The target is a halobacterial output domain-containing protein from Halosimplex, and the binder is a nanobody; residues are numbered sequentially along each chain.

Target sequence: MNHQTDADATEAYEVELDSVDADSPSVAVIRTVAALTDTPLDSLDYIGETVDPDALDAILASGDDGGCRVTFRYEGYVVEVVGTERLRLRPAAHRSVDAARD

Starting binder sequence: DVQLVESGGGLVQAGGSLRVSCAASGRTSRIRGMGWFRQAPGKEREFVAAISWSRDTTYYADSVKGRFTISRDSAKNTVYLQMNSLKPEDTAVYYCAATELFVLVGNSFIPLIPYWGQGTQVTVSS

Computed backbone of the complex, before any changes:
């Protein structure tokens, strides 16, 4: 078992949005996380508890020439959506194992 | 339910060229990209080249960039790897992979939900 060092903890997964079987960026995020974690879609947290999916989709659709970029956390990843072209996901900061929370 | 068949491997002299191909059959409608990996004796399998069904975008490992070209024939569900200017260090078993979700980490293709071929030997003699 083990460890995968397939992805360095600092490197991001890069996904072409139009390669994801999804009608919108918010759905693409959910499907990508499901695949990365080998988790059924209905077992993931509702993304709306983290970011409003309609607002996310609307902001990305209204961006000029693809300059819009939105970042949020979802399911243990820091997710960045860049226009309607790319999705980046990296594991959240080292597992925050000691989170002295404020 | 997806089968991948590689062909075209063989022995070639350094500086020469070789073309390998990989044909996908079965339930191919969910495939979103394909690529090639290689494994030399005593080494881990490493990424070589990949092509995404999205706009046929191609990606290459640094060690092969400029020498290898990946392409596909979507009518035949087949990808090709044209290997030019071959070097002895290119000697390896070359494995075809297909994926239902095309993901990159750095410049390396990560075949999530992968299907693998049996491999084809490429040997480059000096």
């Amino acid at each position: 078992m083990n460890h995968q060092t397939d992805a360095d903890a600092t490197e991001a997964y890069e996904v072409e949005l139009d390669s994801v079987d999804a009608d919108s960026p918010s759905v693409a995020v959910i499907r990508t996380v499901a695949a990365l974690t080998d988790t059924p879609l209905d077992s993931l947290d509702y993304i709306g508890e983290t970011v409003d999916p309609d607002a996310l989709d609307a902001i990305l659709a209204s961006g000029d020439d693809g300059g819009c970029r939105v970042t949020f956390r979802y399911e243990g990843y820091v997710v960045e959506v860049v226009g309607t072209e790319r999705l980046r996901l990296r594991p959240a900061a080292h597992r925050s194992v000691d989170a002295a929370r404020d | 339910d997806v089968q991948l068949v590689e062909s075209g491997g063989g022995l070639v002299q350094a500086g020469g060229s070789l073309r390998v191909s990989c044909a996908a059959s079965g339930r191919t409608s969910r495939i979103r990209g394909m690529g090639w990996f290689r494994q030399a004796p005593g080494k881990e399998r490493e990424f070589v080249a990949a092509i995404s069904w999205s706009r046929d975008t191609t990606y290459y490992a640094d060690s092969v960039k400029g020498r290898f070209t990946i392409s596909r024939d979507s009518a035949k569900n087949t990808v090709y790897l044209q290997m030019n200017s071959l070097k002895p260090e290119d000697t390896a078993v070359y494995y075809c992979a297909a994926t239902e979700l095309f993901v990159l980490v750095g410049n390396s293709f990560i075949p999530l939900i992968p299907y693998w071929g049996q491999g084809t030997q490429v040997t480059v003699s000096s």

Every structure and every verdict on binding below comes from computation, not from a laboratory measurement.

The starting design serves as the first parent, the running best to which each substitution is applied. The first substitution is V103F, in CDR3, the binder's long third loop. Our model estimates that V103F diminishes binding. Neither V103 nor F103 can be placed against the target with confidence, so no contact accounts for the drop. Phenylalanine is much larger than valine and aromatic, and one possibility is that the loop has little room for it. The parent stays as it is.

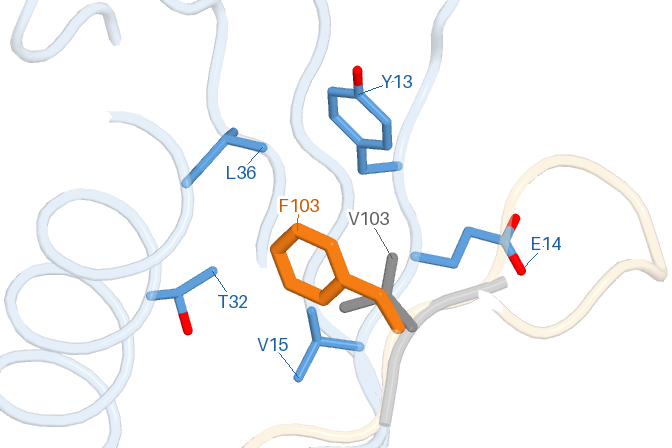
Close-up of V103F, with the old side chain in gray, the new one in orange and the target's Y13, E14, V15, T32 and L36 in blue. Here and below, any dashes link polar atoms that lie close in one sampled model; the description keeps to bonds found in a majority of the models.

The next mutant, V103H, changes the same CDR3 position. Introducing V103H into the binder is predicted to lower its affinity for the target. The placement is again too uncertain to read contacts before or after. Histidine is both bulkier and more polar than valine, and either property could be unwelcome here. The parent is kept.

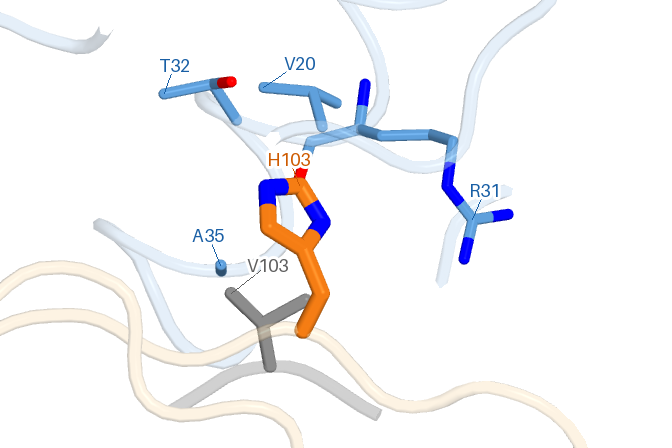
Close-up of V103H, with the old binder laid onto the new pose and the target's V20, R31, T32 and A35 drawn.

Two residues earlier in CDR3 comes L101W. In the modelled complex, L101W renders the binder less sticky toward the target. Neither side chain has a trustworthy position, so the contacts leave the result unexplained. Both residues are hydrophobic, but tryptophan is far larger, so size is the more likely problem. The substitution is dropped.

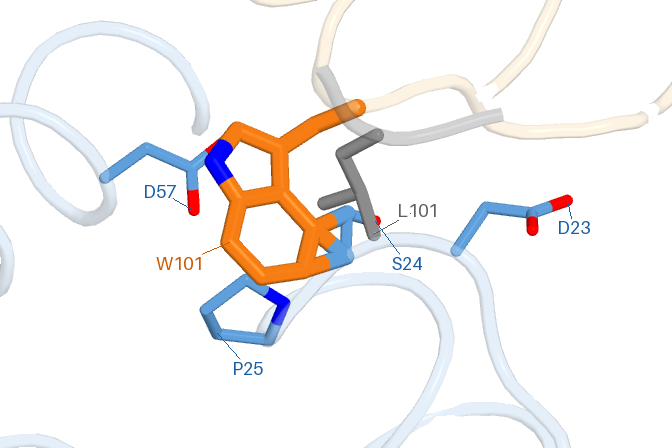
Close-up of L101W, with the old binder laid onto the new pose and the target's D23, S24, P25 and D57 drawn.

I113N sits near the end of CDR3. After I113N, the binder is predicted to show a gain in affinity over the parent. I113 has no reliable placement to compare with, while N113 only just reaches the target's A35, a helix residue. So slight a contact cannot explain much. The swap replaces a greasy side chain with a polar amide, which may suit a spot that is not buried against the target. I113N is carried forward into a new parent.

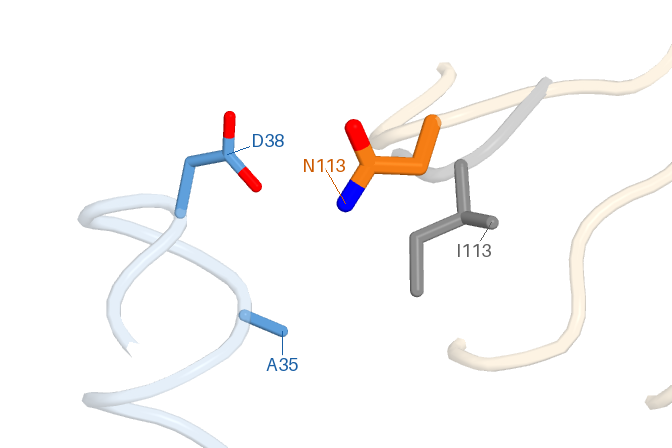
Close-up of I113N, with the target's A35 and D38 drawn.

L101I returns to position 101, now in the parent carrying N113. As a variant of the parent, L101I is predicted to be an equally effective binder of the target. In this parent, L101 packs against the target's V20 and T32. I101 spreads itself thinly instead, lightly meeting V15, S19, V20, R31, T32 and A35. Leucine and isoleucine are equal in size and similarly hydrophobic, which probably explains the near-tie. With no gain, the parent keeps L101.

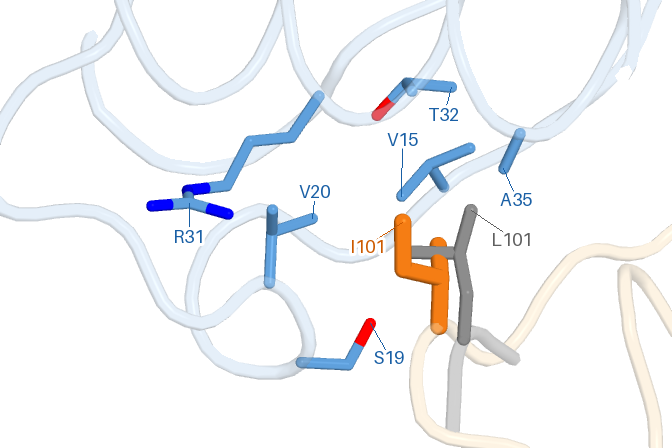
Close-up of L101I, with the target's V15, S19, V20, R31, T32 and A35 drawn.

G33Q moves to CDR1, the first binding loop. Our model estimates that G33Q boosts binding. G33 makes no lasting contact with the target, whereas the side chain of Q33 hydrogen-bonds to the backbone of the target's S19, at the end of a helix. Nearby, S52 gains a hydrogen bond to the S19 backbone and packs on S19, and S54 gains one to the backbone of D18. In exchange, S52 gives up its hydrogen bond to E16, R32 its packing on S19, and L101 its packing on V20. Glycine has no side chain to offer, so the likely benefit is the polar amide that glutamine supplies. G33Q joins the parent.

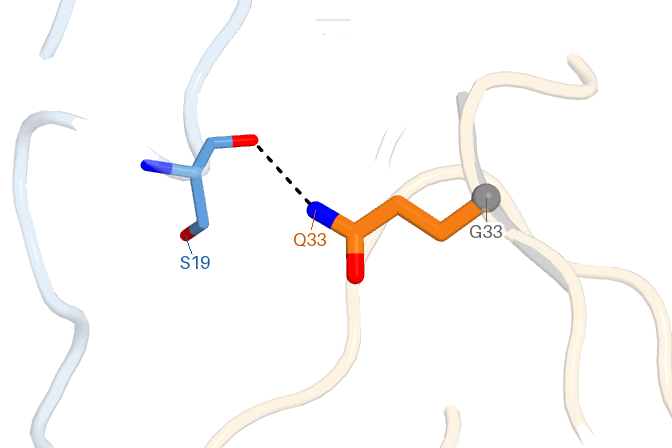
Close-up of G33Q, with the old binder laid onto the new pose and the target's S19 drawn.

L104N is a CDR3 substitution beside the target's strand residue E14. Introducing L104N into the binder is predicted to raise its affinity for the target. The listed contacts at this position do not change: L104 and N104 both pair backbone to backbone with E14 and pack against it. Elsewhere, T57 loses its packing on S19. The contacts therefore don't explain the gain, though a polar asparagine may sit more comfortably than a greasy leucine beside a charged glutamate. L104N is carried forward, so the parent now holds Q33, N104 and N113.

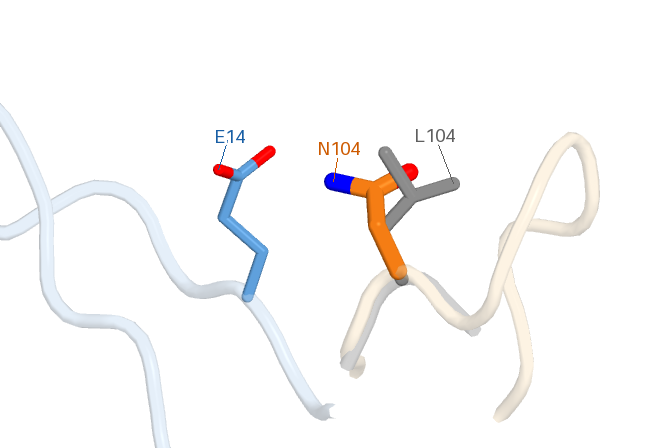
Close-up of L104N, with the target's E14 drawn.

L101I is now tried again, in this updated parent. The modelled mutant is less sticky toward the target. L101 here packs on V15, T32 and A35, bridging a strand and a helix of the target, while I101 packs on V15 alone. Since the two side chains match in size and greasiness, their different branching may be what matters in this setting. The same substitution came out level earlier, a reminder that a verdict belongs to its background. L101 stays.

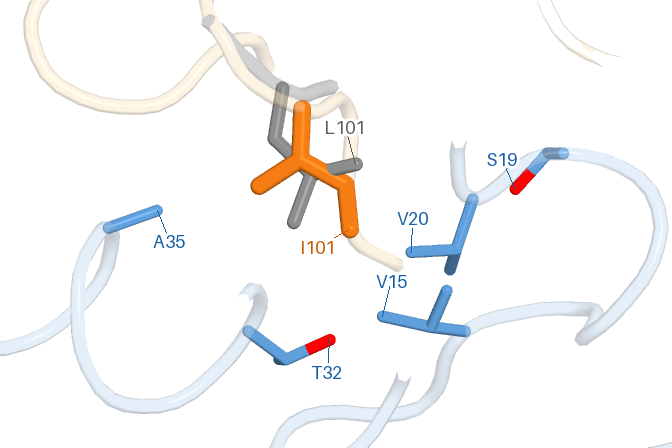
Close-up of L101I in the updated parent, with the target's V15, S19, V20, T32 and A35 drawn.

Y59L lies in CDR2, the second binding loop. After Y59L, the binder is predicted to show a large loss in affinity relative to the parent. Y59 hydrogen-bonds to the target's E16 and packs on E16 and S19; L59 makes no lasting contact. The serines also rearrange: S52 and S54 lose their hydrogen bonds to the backbones of S19 and D18, and S54 no longer packs on S19. New contacts, S54 with D21, T57 with S19 and V105 with E11, do not make up for this. Leucine cannot hydrogen-bond through its side chain, a probable reason for the drop. Y59 is retained.

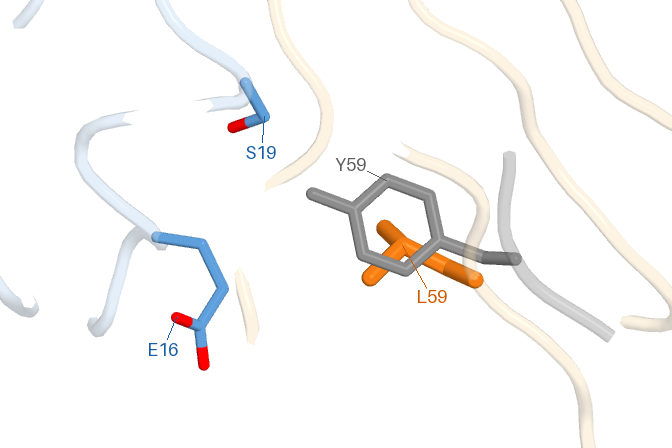
Close-up of Y59L, with the target's E16 and S19 drawn.

V105D places a negative charge in CDR3. As a variant of the parent, V105D is predicted to be an equally effective binder of the target. V105 and D105 both pack on the target's Y13. Around them, the hydrogen bond of Y59 shifts from E16 to S19, while S54 packs on V20 and T57 on S19. The preserved packing on Y13 may be why so large a change in polarity costs so little. The parent keeps V105.

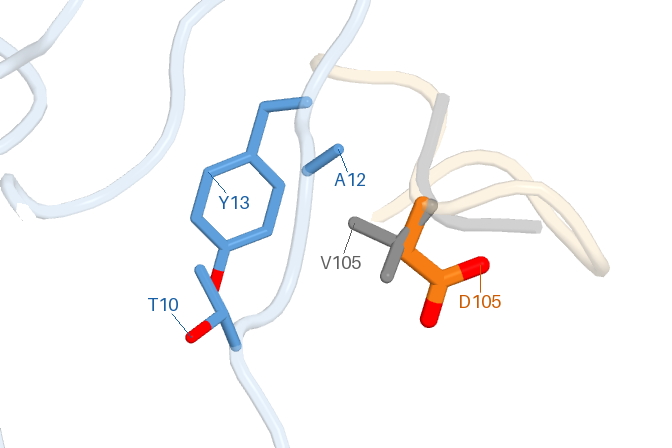
Close-up of V105D, with the target's T10, A12 and Y13 drawn.

S54G trims a CDR2 side chain to nothing. Our model estimates that S54G does not change binding. S54 hydrogen-bonds to the backbones of D18 and V20 and packs on S19, while G54 merely grazes D21. S52 also loses its hydrogen bond to the S19 backbone, but R30 gains one to the backbone of A34. That new bond from a charged, polar side chain may offset part of the loss. The parent keeps S54.

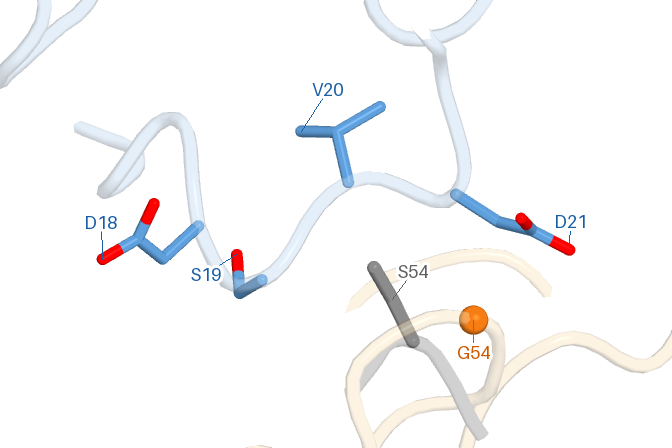
Close-up of S54G, with the target's D18, S19, V20 and D21 drawn.

Q33Y revisits the CDR1 position where glutamine replaced glycine. Introducing Q33Y into the binder is predicted to lower its affinity for the target sharply. Q33 holds the backbone of S19 by a hydrogen bond; Y33 has no placement worth trusting, so its contacts cannot be compared. Tyrosine is polar at its tip but bulky and aromatic, and its size may be what this spot refuses. Q33 remains.

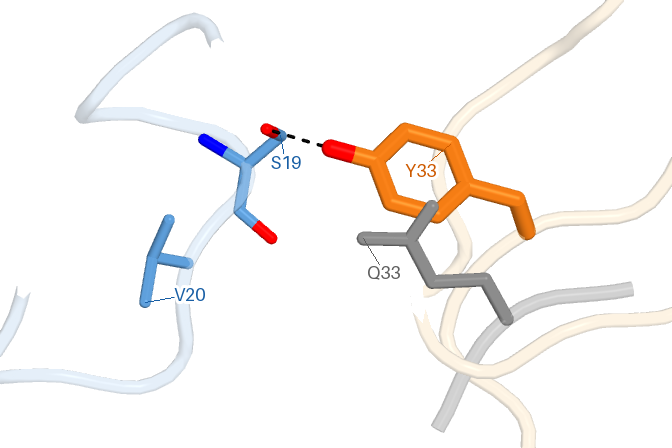
Close-up of Q33Y, with the target's S19 and V20 drawn.

R32D reverses a charge next door in CDR1. The modelled mutant is far less sticky toward the target. R32 forms a salt bridge with the target's D21, despite lying near the like-charged R31. D32 cannot be placed confidently. The substitution removes the positive partner of D21 and puts a negative charge in its place, a likely source of the loss. R32 is kept.

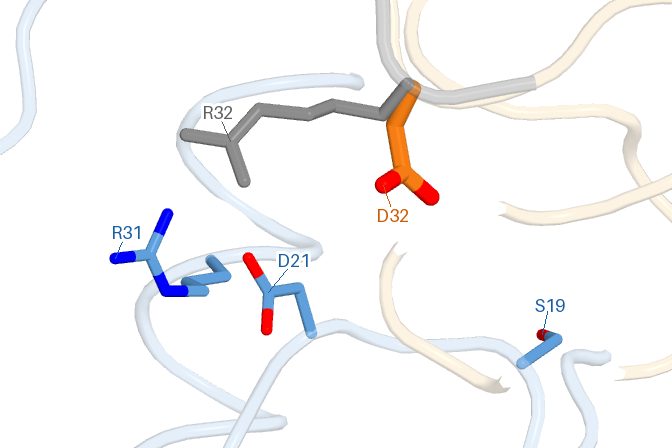
Close-up of R32D, with the mutant laid onto the parent's pose and the target's S19, D21 and R31 drawn.

L112F enlarges a hydrophobic residue late in CDR3. After L112F, the binder is predicted to show a large loss in affinity relative to the parent. L112 packs on A35 and L36 in a target helix; F112 keeps L36 but trades A35 for Y13. S54 now packs on V20 and L101 on L36, yet Y59 loses its hydrogen bond to E16 and N104 its packing on E14. The bulk of phenylalanine may disturb these neighbors. The parent holds on to L112.

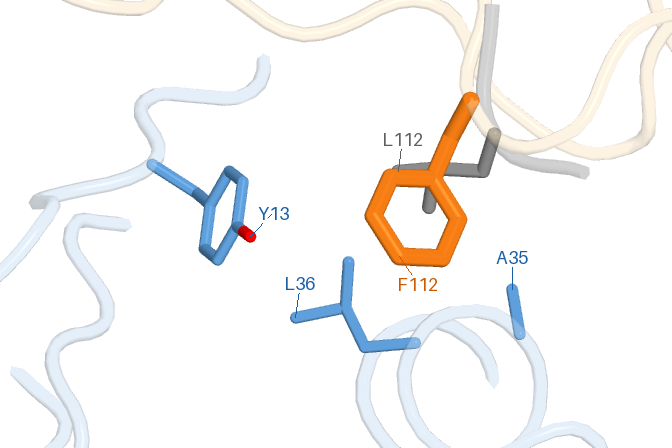
Close-up of L112F, with the target's Y13, A35 and L36 drawn.

F102G strips an aromatic ring from CDR3. As a variant of the parent, F102G is predicted to be a far weaker binder of the target. F102 itself only brushes V15, and G102 only brushes E14 and V15, but the whole pose shifts. R30 now forms a salt bridge with D21 and comes near the like-charged R31, in place of R32, and S54 packs on D18. Q33 and S52 both lose their hydrogen bonds to the S19 backbone. Perhaps the large ring helps to keep the loop in shape more than it touches the target. F102 stays.

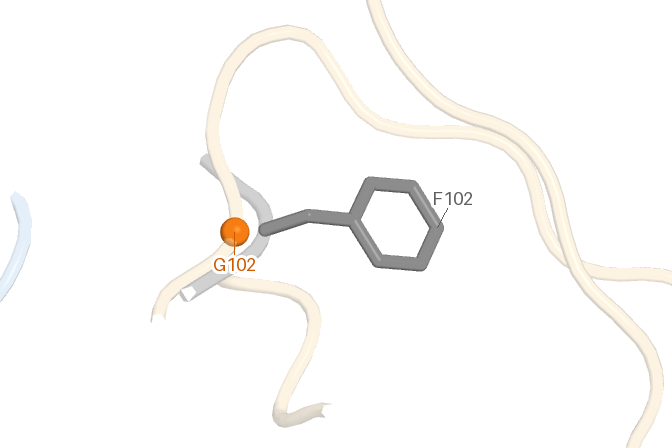
Close-up of F102G, where no target residue is close enough to be drawn.

L101Y brings an aromatic, more polar side chain to position 101. Our model estimates that L101Y strongly diminishes binding. L101 packs on V15, T32 and A35, but Y101 has no dependable placement, so what replaces that packing is unknown. Tyrosine's greater size and its polar hydroxyl are both plausible obstacles. L101 is retained.

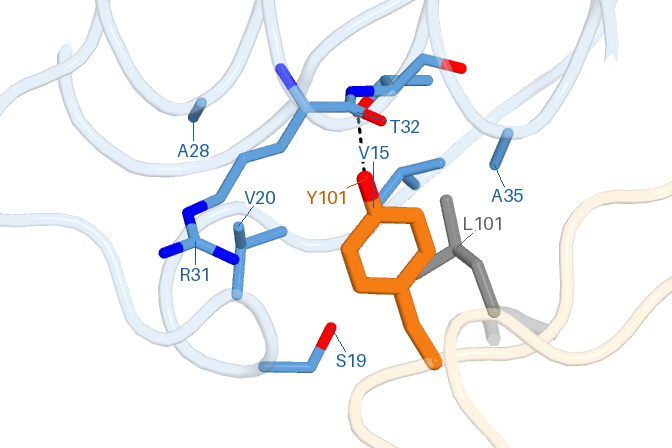
Close-up of L101Y, with the target's V15, S19, V20, A28, R31, T32 and A35 drawn.

V103I makes a small hydrophobic residue slightly larger. Introducing V103I into the binder is predicted to lower its affinity for the target sharply. V103 and I103 both pack on the target's Y13 and V15, so the contacts do not reveal the cause. Even a little extra bulk may be too much here. V103 is kept.

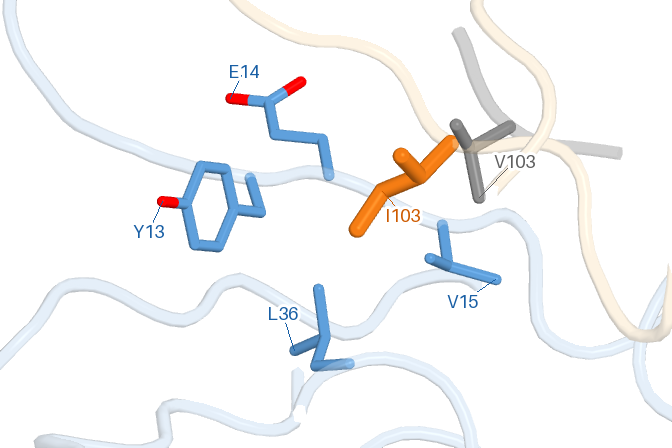
Close-up of V103I, with the target's Y13, E14, V15 and L36 drawn.

The overall best is therefore the parent carrying G33Q, L104N and I113N. It is predicted to bind far better than the starting design, with moderate confidence in its modelled interface.

Best binder sequence: DVQLVESGGGLVQAGGSLRVSCAASGRTSRIRQMGWFRQAPGKEREFVAAISWSRDTTYYADSVKGRFTISRDSAKNTVYLQMNSLKPEDTAVYYCAATELFVNVGNSFIPLNPYWGQGTQVTVSS

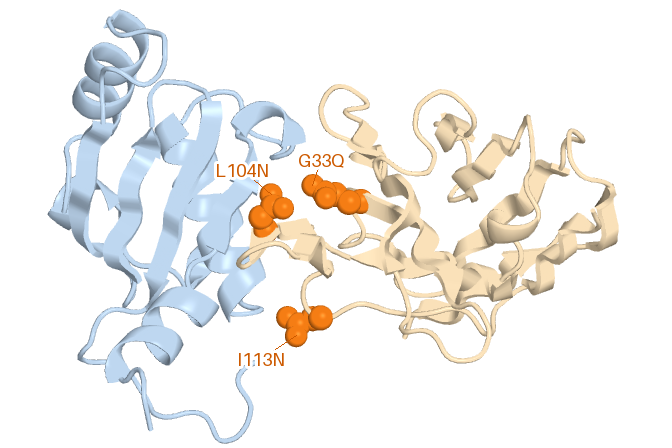
The whole final complex, with the target in pale blue, the binder in pale orange and the side chains that differ from the start as orange spheres.

What the predictions favor for this target is a polar CDR1 and CDR2 paired with a snugly fitted CDR3. At position 33, a glutamine that can reach the backbone of S19 is preferred to both glycine and tyrosine. At 32, a positive charge suits D21, and a negative one is best avoided. At 59, tyrosine serves E16 and S19 where leucine cannot. S52 and T57 also hydrogen-bond to the target's backbone around D18 and S19, but neither was varied, so their worth is untested.

In CDR3, hydrophobic side chains of the right size face Y13 and V15 on the strand and T32, A35 and L36 on the helix. Leucine is the safest choice at 101, where isoleucine is level at best and the larger aromatics fall behind; leucine is likewise favored over phenylalanine at 112. Valine at 103 outranks every larger replacement tried. The ring of F102 seems worth keeping although it scarcely meets the target. Asparagine is favored over leucine at 104, beside E14, and over isoleucine at 113, though the contacts explain neither gain well. Positions 54 and 105 look more forgiving, since glycine and aspartate there come out level. The main things to avoid are extra bulk at 101, 103 and 112, a lost hydrogen bond at 59 and a reversed charge at 32.